A valine on a helix sits at the heart of this binding site, with an alanine, a histidine and a proline close by and charged residues at the edges. The target is a stress-response A/B barrel domain-containing protein from Bacillota, and the binder is a helical minibinder of 63 residues.

Target sequence: MVKHVVCMKFKDRGEAPKIAQMLRSLVGKVPTLLSMEVGLDYMQSQRSYDLVLIATYASREALDAYSVHPEHKKVQEYIHGVREAVVAVDYEY

Starting binder: SHAEMYRPYREALRNGELTKEEIEIILRWVRHIRRPAAGRETPEELAEDDAFEAELLAALAAQ

Predicted starting complex, target first:
């Protein structure tokens, strides 16, 4: 099993609810995406990011296949244009 | 079905929308699910996996 955890900061944090909806919509569209939780940050402190996603895949190969899926590519292309910063951790469990 | 699971990738492949590296990623995934699924997949699912693997290999050979 693989856990994919990503925190994003946007040029305009007002984008975060729309991005969360776009990410959540991938569940059921991308066959290798087993689950996804998307959270919007409420703290809004100096060290805060705007959004976190926590997703699961059966394997490293399943995560890689997710990344090149056409539906994911559309969402990622939009996010890339509005994202200011990103950090991520991927781990096996 | 495996054929339905593969369909968006197959369409992108046939439309020339995948790089060599992306085709290799998908190929590793198809091969990975086939190995661990020994004894669980139907003959139809195995045939769907084999057909898509062959299509991916043919695309790589054409590059």
């Amino acid at each position: 099993m693989v856990k994919h955890v990503v925190c994003m900061k946007f040029k305009d944090r007002g984008e975060a609810p729309k991005i969360a909806q776009m990410l959540r919509s991938l569940v059921g569209k991308v066959p290798t995406l087993l689950s996804m939780e998307v959270g919007l940050d409420y703290m809004q402190s100096q060290r805060s990011y705007d959004l976190v996603l926590i997703a699961t895949y059966a394997s490293r190969e399943a995560l890689d296949a997710y990344s090149v899926h056409p539906e994911h590519k559309k969402v990622q292309e939009y996010i890339h244009g509005v994202r200011e910063a990103v950090v991520a951790v991927d781990y096996e469990y | 079905s495996h054929a339905e699971m593969y369909r968006p990738y197959r369409e992108a492949l046939r439309n020339g929308e995948l790089t060599k590296e992306e085709i290799e990623i998908i190929l590793r995934w198809v091969r990975h699910i086939r190995r661990p699924a020994a004894g669980r997949e139907t003959p139809e699912e195995l045939a769907e996996d084999d057909a898509f693997e062959a299509e991916l290999l043919a695309a790589l050979a054409a590059q």

All structures and outcomes here are computed predictions, unconfirmed by measurement. Each trial makes substitutions in the current lead, the best binder so far.

## Trial 1: Position 29

What does Trp29→Lys do in the binder's second helix?

Prediction: A large loss. The tryptophan lies against target Thr32, Glu61 and Ala65, and with lysine the binder has no reliable placement. A thin, charged chain probably cannot replace the broad ring, even with an acidic neighbor.

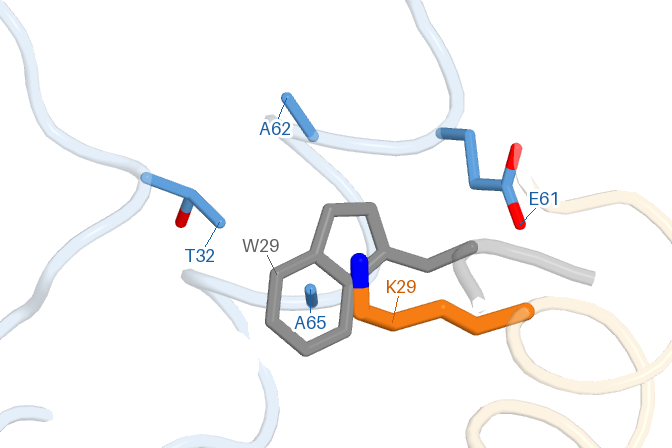
Trp29→Lys, with the old side chain gray, the new one orange, and target Thr32, Glu61, Ala62 and Ala65 blue. These views use one predicted model apiece and draw its polar contacts as dashes; the text counts only contacts that most of the models share.

## Trial 2: Positions 9 and 22

How does Tyr9→Phe + Glu22→Arg fare?

Prediction: Computed binding goes down sharply, and the binder's position becomes uncertain. In the current lead, Tyr9 hydrogen-bonds to the backbone of target Ala65, and Glu22 forms a salt bridge with target Lys73. Phenylalanine lacks the hydroxyl and arginine reverses the charge, so either could be responsible.

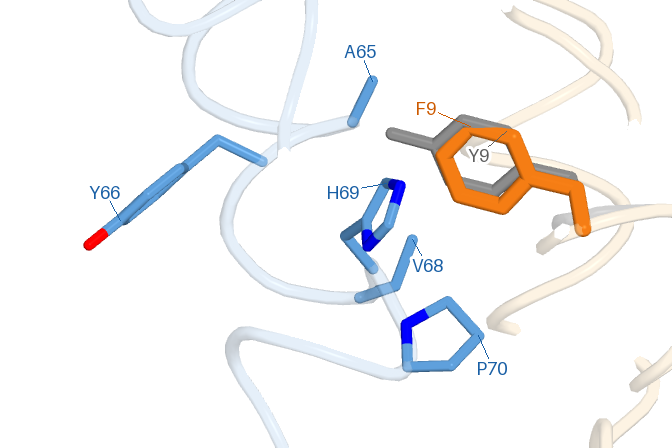
Tyr9→Phe beside target Ala65, Val68 and His69.

## Trial 3: Position 18

What follows from Leu18→Tyr, in the loop between the binder's first two helices?

Prediction: A gain. Leucine only grazes target Lys73, whereas tyrosine rests on target Val68 and hydrogen-bonds to its backbone. A ring with a polar tip seems to suit this spot, where a nonpolar side chain adjoins accessible backbone. This becomes the current lead.

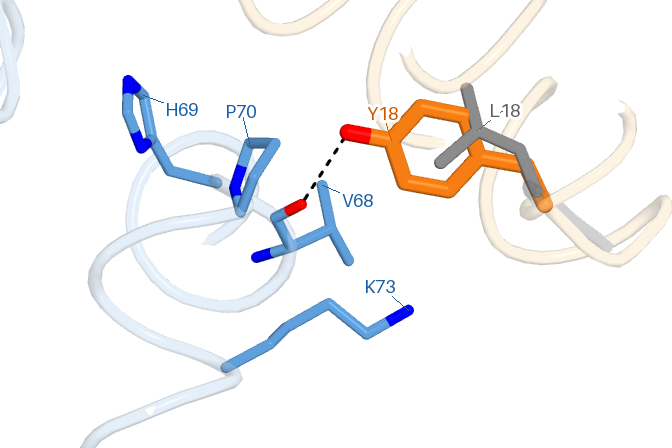
Leu18→Tyr beside target Val68 and Lys73.

## Trial 4: Positions 8 and 22

What happens with Pro8→Trp + Glu22→Tyr?

Prediction: The pair is expected to be very damaging, and no dependable arrangement of the complex emerges. Binder Pro8 sits against target His69 and Pro70, where tryptophan adds considerable bulk. Tyrosine also lacks the charge that pairs binder Glu22 with target Lys73. Both changes may contribute.

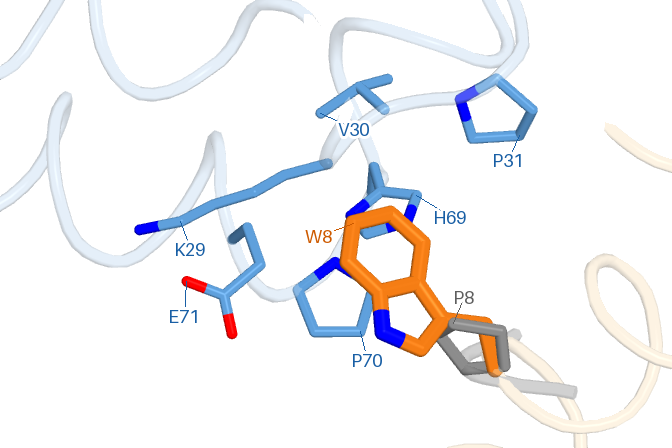
Pro8→Trp, with the variant overlaid on the earlier design's pose, near target Pro31, His69, Pro70 and Glu71.

## Trial 5: Positions 18 and 19

What is the effect of Tyr18→Leu + Thr19→Ser?

Prediction: The effect is negative. Leucine gives up the packing and hydrogen bond at target Val68, while binder position 19 makes no lasting contact with either side chain. Reversing trial 3 is the likelier cause.

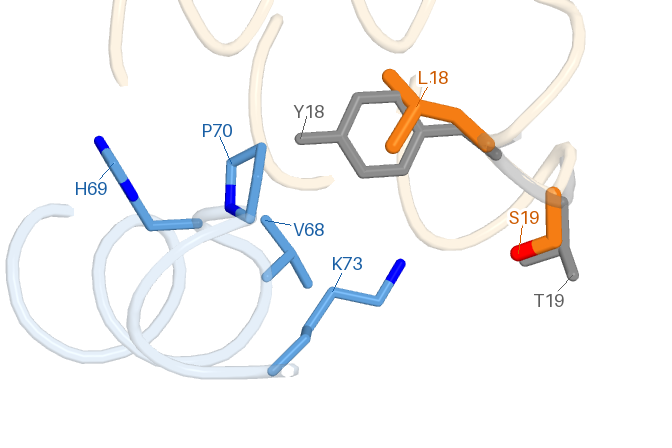
Tyr18→Leu + Thr19→Ser, with target Val68 and Lys73.

## Trial 6: Positions 9 and 46

How does the complex respond to Tyr9→Trp + Leu46→Glu?

Prediction: The pair is expected to stabilize it. In the first helix, Trp9 keeps tyrosine's backbone hydrogen bond and its contacts with target Ala65, Val68 and His69, and extends to Pro31 and Thr32. Binder Trp29 also picks up target Ala62.

Position 46, in the binder's third helix, has no steady target partner, so the larger ring is the likelier explanation, though it is not tested alone. Both substitutions join the current lead.

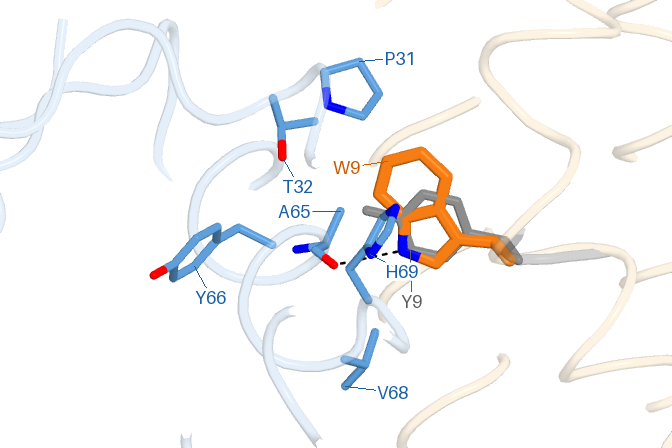
Tyr9→Trp among target Pro31, Thr32, Ala65, Val68 and His69.

## Trial 7: Positions 5 and 18

What comes of Met5→Phe + Tyr18→Glu?

Prediction: A large loss. Phenylalanine touches target Pro31 as methionine does, while glutamate trades tyrosine's hold on target Val68 for a salt bridge with Lys73. Binder Trp9 gains target Pro70 but loses Thr32, Val68 and the hydrogen bond to Ala65. The new charge pair apparently cannot offset this disruption, which either substitution might cause.

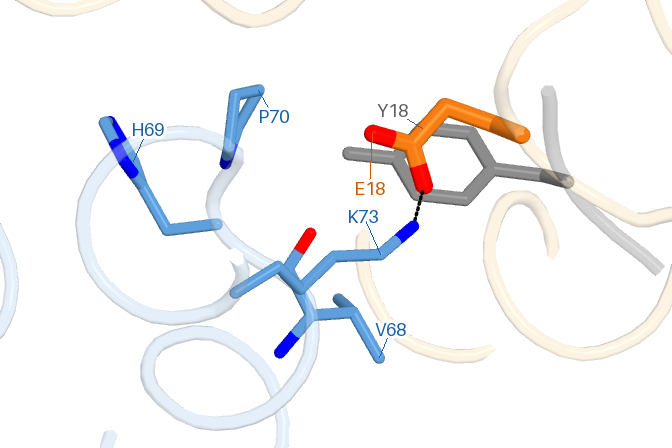
Tyr18→Glu near target Val68 and Lys73.

## Trial 8: Position 8

What does Pro8→Trp do alone?

Prediction: Computed binding goes down. Tryptophan retains the contacts with target His69 and Pro70 and adds Glu71, so the contacts do not explain the decline. Touching more of the target does not guarantee a better design.

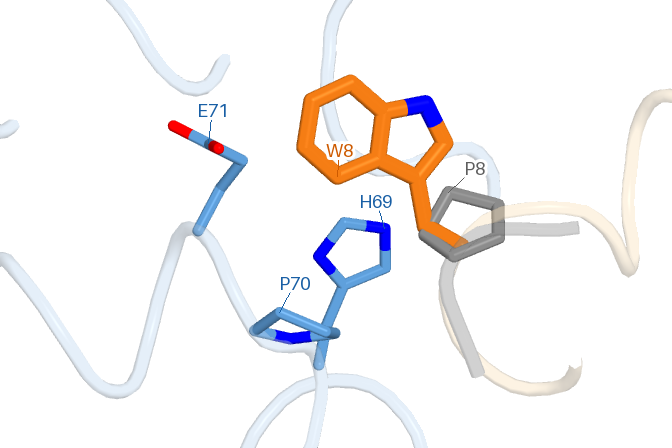
Pro8→Trp beside target His69, Pro70 and Glu71.

## Trial 9: Positions 25 and 29

How does Ile25→Asp + Trp29→Ser turn out?

Prediction: The pair is expected to destabilize the complex greatly. Binder Ile25 normally covers target Asp64 and Val68, a helical turn from Trp29. With both replaced, the binder docks differently: Asp25 forms a salt bridge with target Arg24 and touches Leu40, and Ser29 hydrogen-bonds to the backbone of target Asp41. Small polar groups probably leave too little nonpolar surface for the original site.

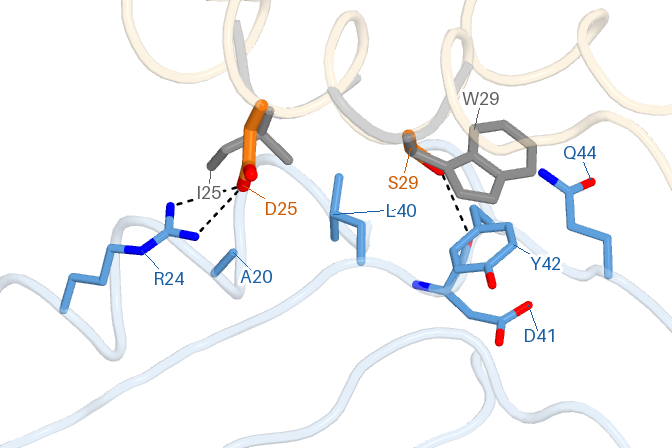
Ile25→Asp + Trp29→Ser, with the old binder overlaid on the new pose, near target Arg24, Leu40 and Asp41.

## Trial 10: Position 25

What about Ile25→Asn?

Prediction: The substitution is expected to be damaging. Asparagine stays against target Asp64 but loses Val68. Binder Arg28 gains a salt bridge with target Asp64, seemingly too little to repay the lost nonpolar contact.

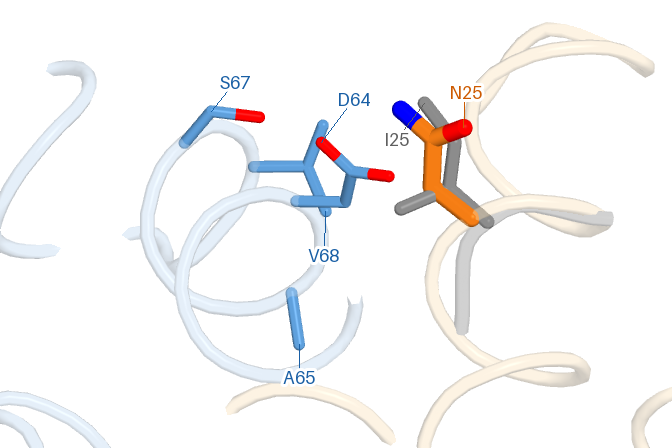
Ile25→Asn beside target Asp64 and Val68.

## Trial 11: Positions 17 and 25

What does Glu17→Gln + Ile25→His change?

Prediction: The effect is negative. Binder loop position 17 only brushes target Lys73, before and after. Histidine, like asparagine, keeps target Asp64 and loses Val68, which suggests that position 25 is the cause.

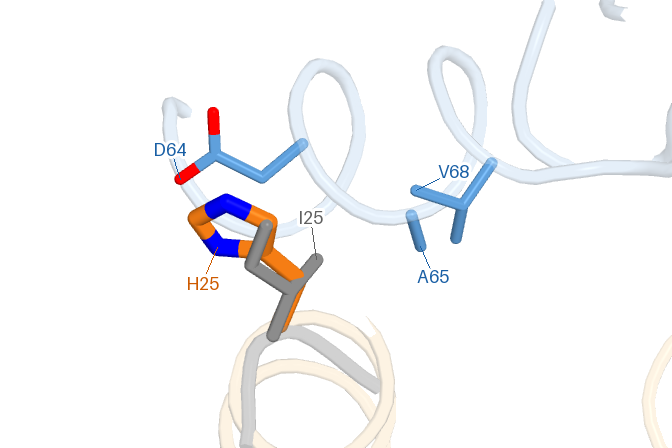
Ile25→His beside target Asp64, Ala65 and Val68.

## Trial 12: Positions 25 and 32

How does Ile25→Arg + His32→Tyr compare?

Prediction: The pair is expected to be tolerated, leaving the current lead in place. Arginine also loses target Val68, but it keeps Asp64 and hydrogen-bonds to Ser67, while binder Arg28 pairs with target Asp64. Tyrosine meets target Ser59 and Glu61 as histidine does. The new polar bonds or the larger ring may compensate for the lost packing.

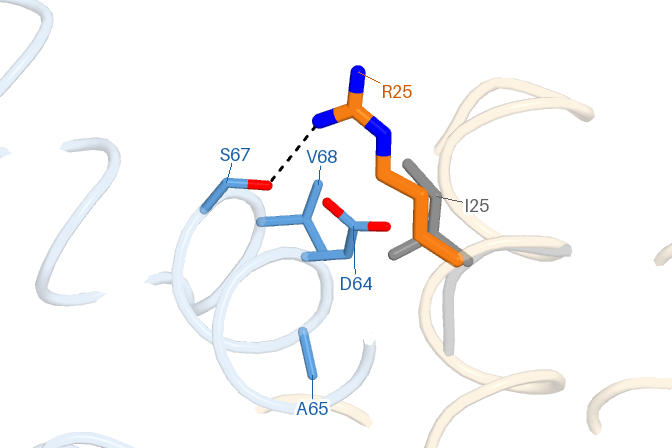
Ile25→Arg near target Asp64, Ser67 and Val68.

## Trial 13: Positions 8 and 36

What results from Pro8→Gly + Pro36→Glu?

Prediction: Computed binding goes up. Glycine largely withdraws from target His69 and Pro70, and binder Ala12 settles against that proline. Binder position 36 has no persistent target contact in either form. Both replaced prolines lie in helices, which proline tends to strain, so removing either might help. Both substitutions enter the current lead.

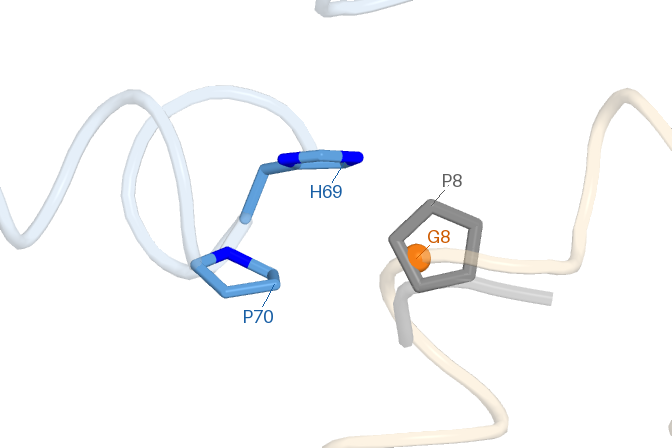
Pro8→Gly beside target His69 and Pro70.

## Trial 14: Positions 18 and 29

What happens when the aromatics trade places in Tyr18→Trp + Trp29→Tyr?

Prediction: The effect is strongly negative. Trp18 loses the backbone hydrogen bond to target Val68 and only skims that residue and Lys73. Tyr29 keeps tryptophan's partners, and binder Ile26 gains target Ala65. The contacts point toward position 18, although the smaller ring at 29 may also matter.

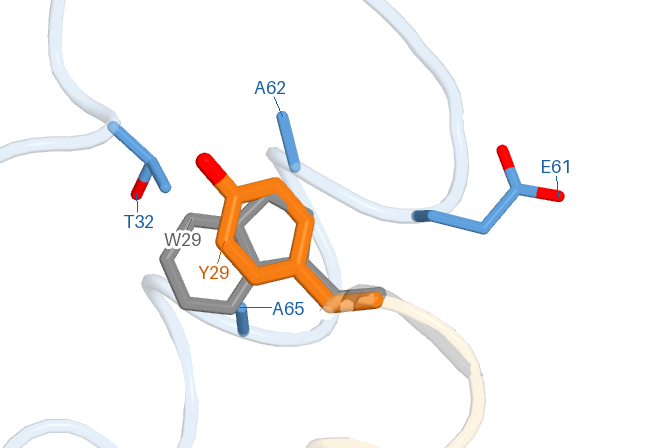
Trp29→Tyr against target Thr32, Glu61, Ala62 and Ala65.

## Trial 15: Positions 9 and 18

How does Trp9→Leu + Tyr18→Ile fare?

Prediction: Computed binding goes down steeply. Of tryptophan's broad footprint, Leu9 retains only target His69, and Ile18 scarcely reaches target Val68 and Lys73. These shorter side chains cannot hydrogen-bond to the target backbone, so hydrophobicity alone appears insufficient.

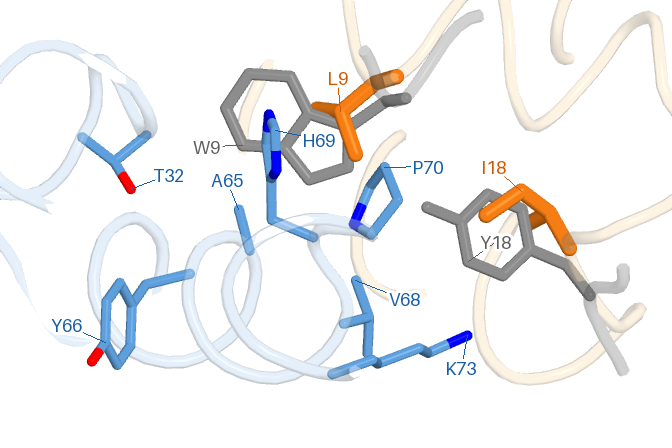
Trp9→Leu + Tyr18→Ile, with target Thr32, Ala65, Val68, His69 and Lys73.

## Trial 16: Leucine at position 8

What does Gly8→Leu do?

Prediction: Little changes, and the current lead keeps glycine. Leucine restores packing against target His69 and Pro70, but binder Ala12 loses its contact with Pro70. The two effects may cancel.

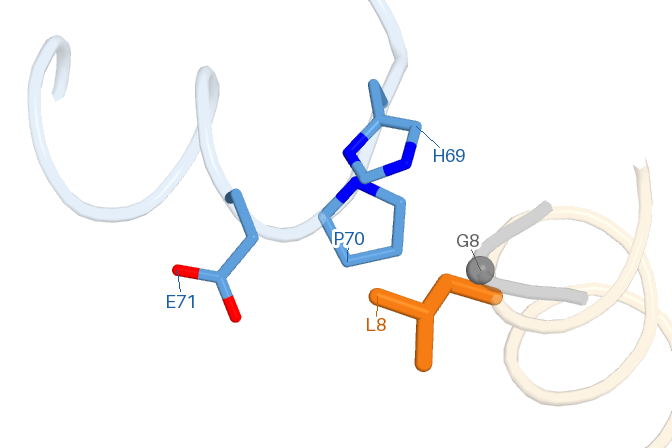
Gly8→Leu beside target His69, Pro70 and Glu71.

## Trial 17: Lysine at position 8

What is the effect of Gly8→Lys?

Prediction: The effect is about neutral, so lysine is not kept. It lies against target His69 and Pro70 and forms a salt bridge with Glu71, while binder Ala12 again loses its contact. Salt bridges exposed to water often add little, which may apply here.

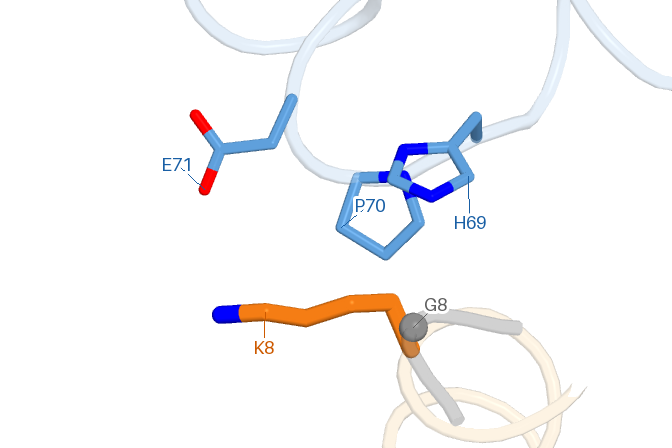
Gly8→Lys near target His69, Pro70 and Glu71.

## What this target wants

The best design comes from trial 13 and represents a large predicted gain over the start. It carries Pro8→Gly + Tyr9→Trp + Leu18→Tyr + Pro36→Glu + Leu46→Glu.

Final binder: SHAEMYRGWREALRNGEYTKEEIEIILRWVRHIRREAAGRETPEEEAEDDAFEAELLAALAAQ

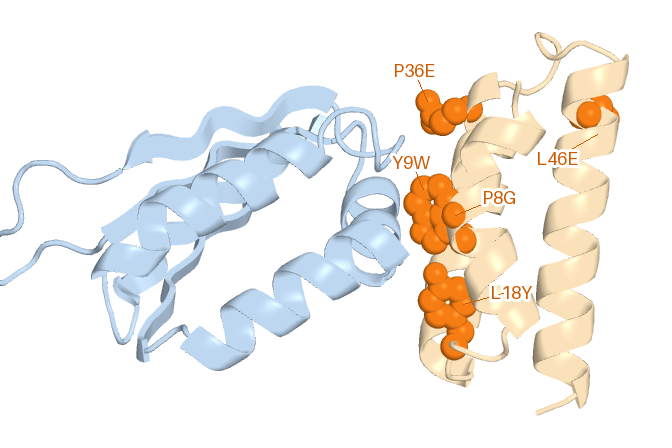
The final complex, with the target pale blue, the binder pale orange and side chains that differ from the start as orange spheres.

The predictions favor aromatic side chains that both pack and hydrogen-bond to the target backbone: binder Trp9 at target Ala65, and binder Tyr18 at target Val68. On the binder's second helix, they favor the broad ring of Trp29 over target Thr32, Glu61, Ala62 and Ala65, and nonpolar Ile25 against target Val68, which binder Ile26 also touches. Acidic Glu22 opposite target Lys73 looks worth keeping, although it is never changed alone. Binder position 8 is more permissive, accepting glycine, leucine or lysine about equally.

The predictions disfavor tryptophan at binder position 8, lysine at 29 and asparagine at 25, and every variant that replaces Tyr18 fares worse. Above all, they favor keeping the packing and backbone hydrogen bonds around target Ala65 and Val68 over trading them for new salt bridges.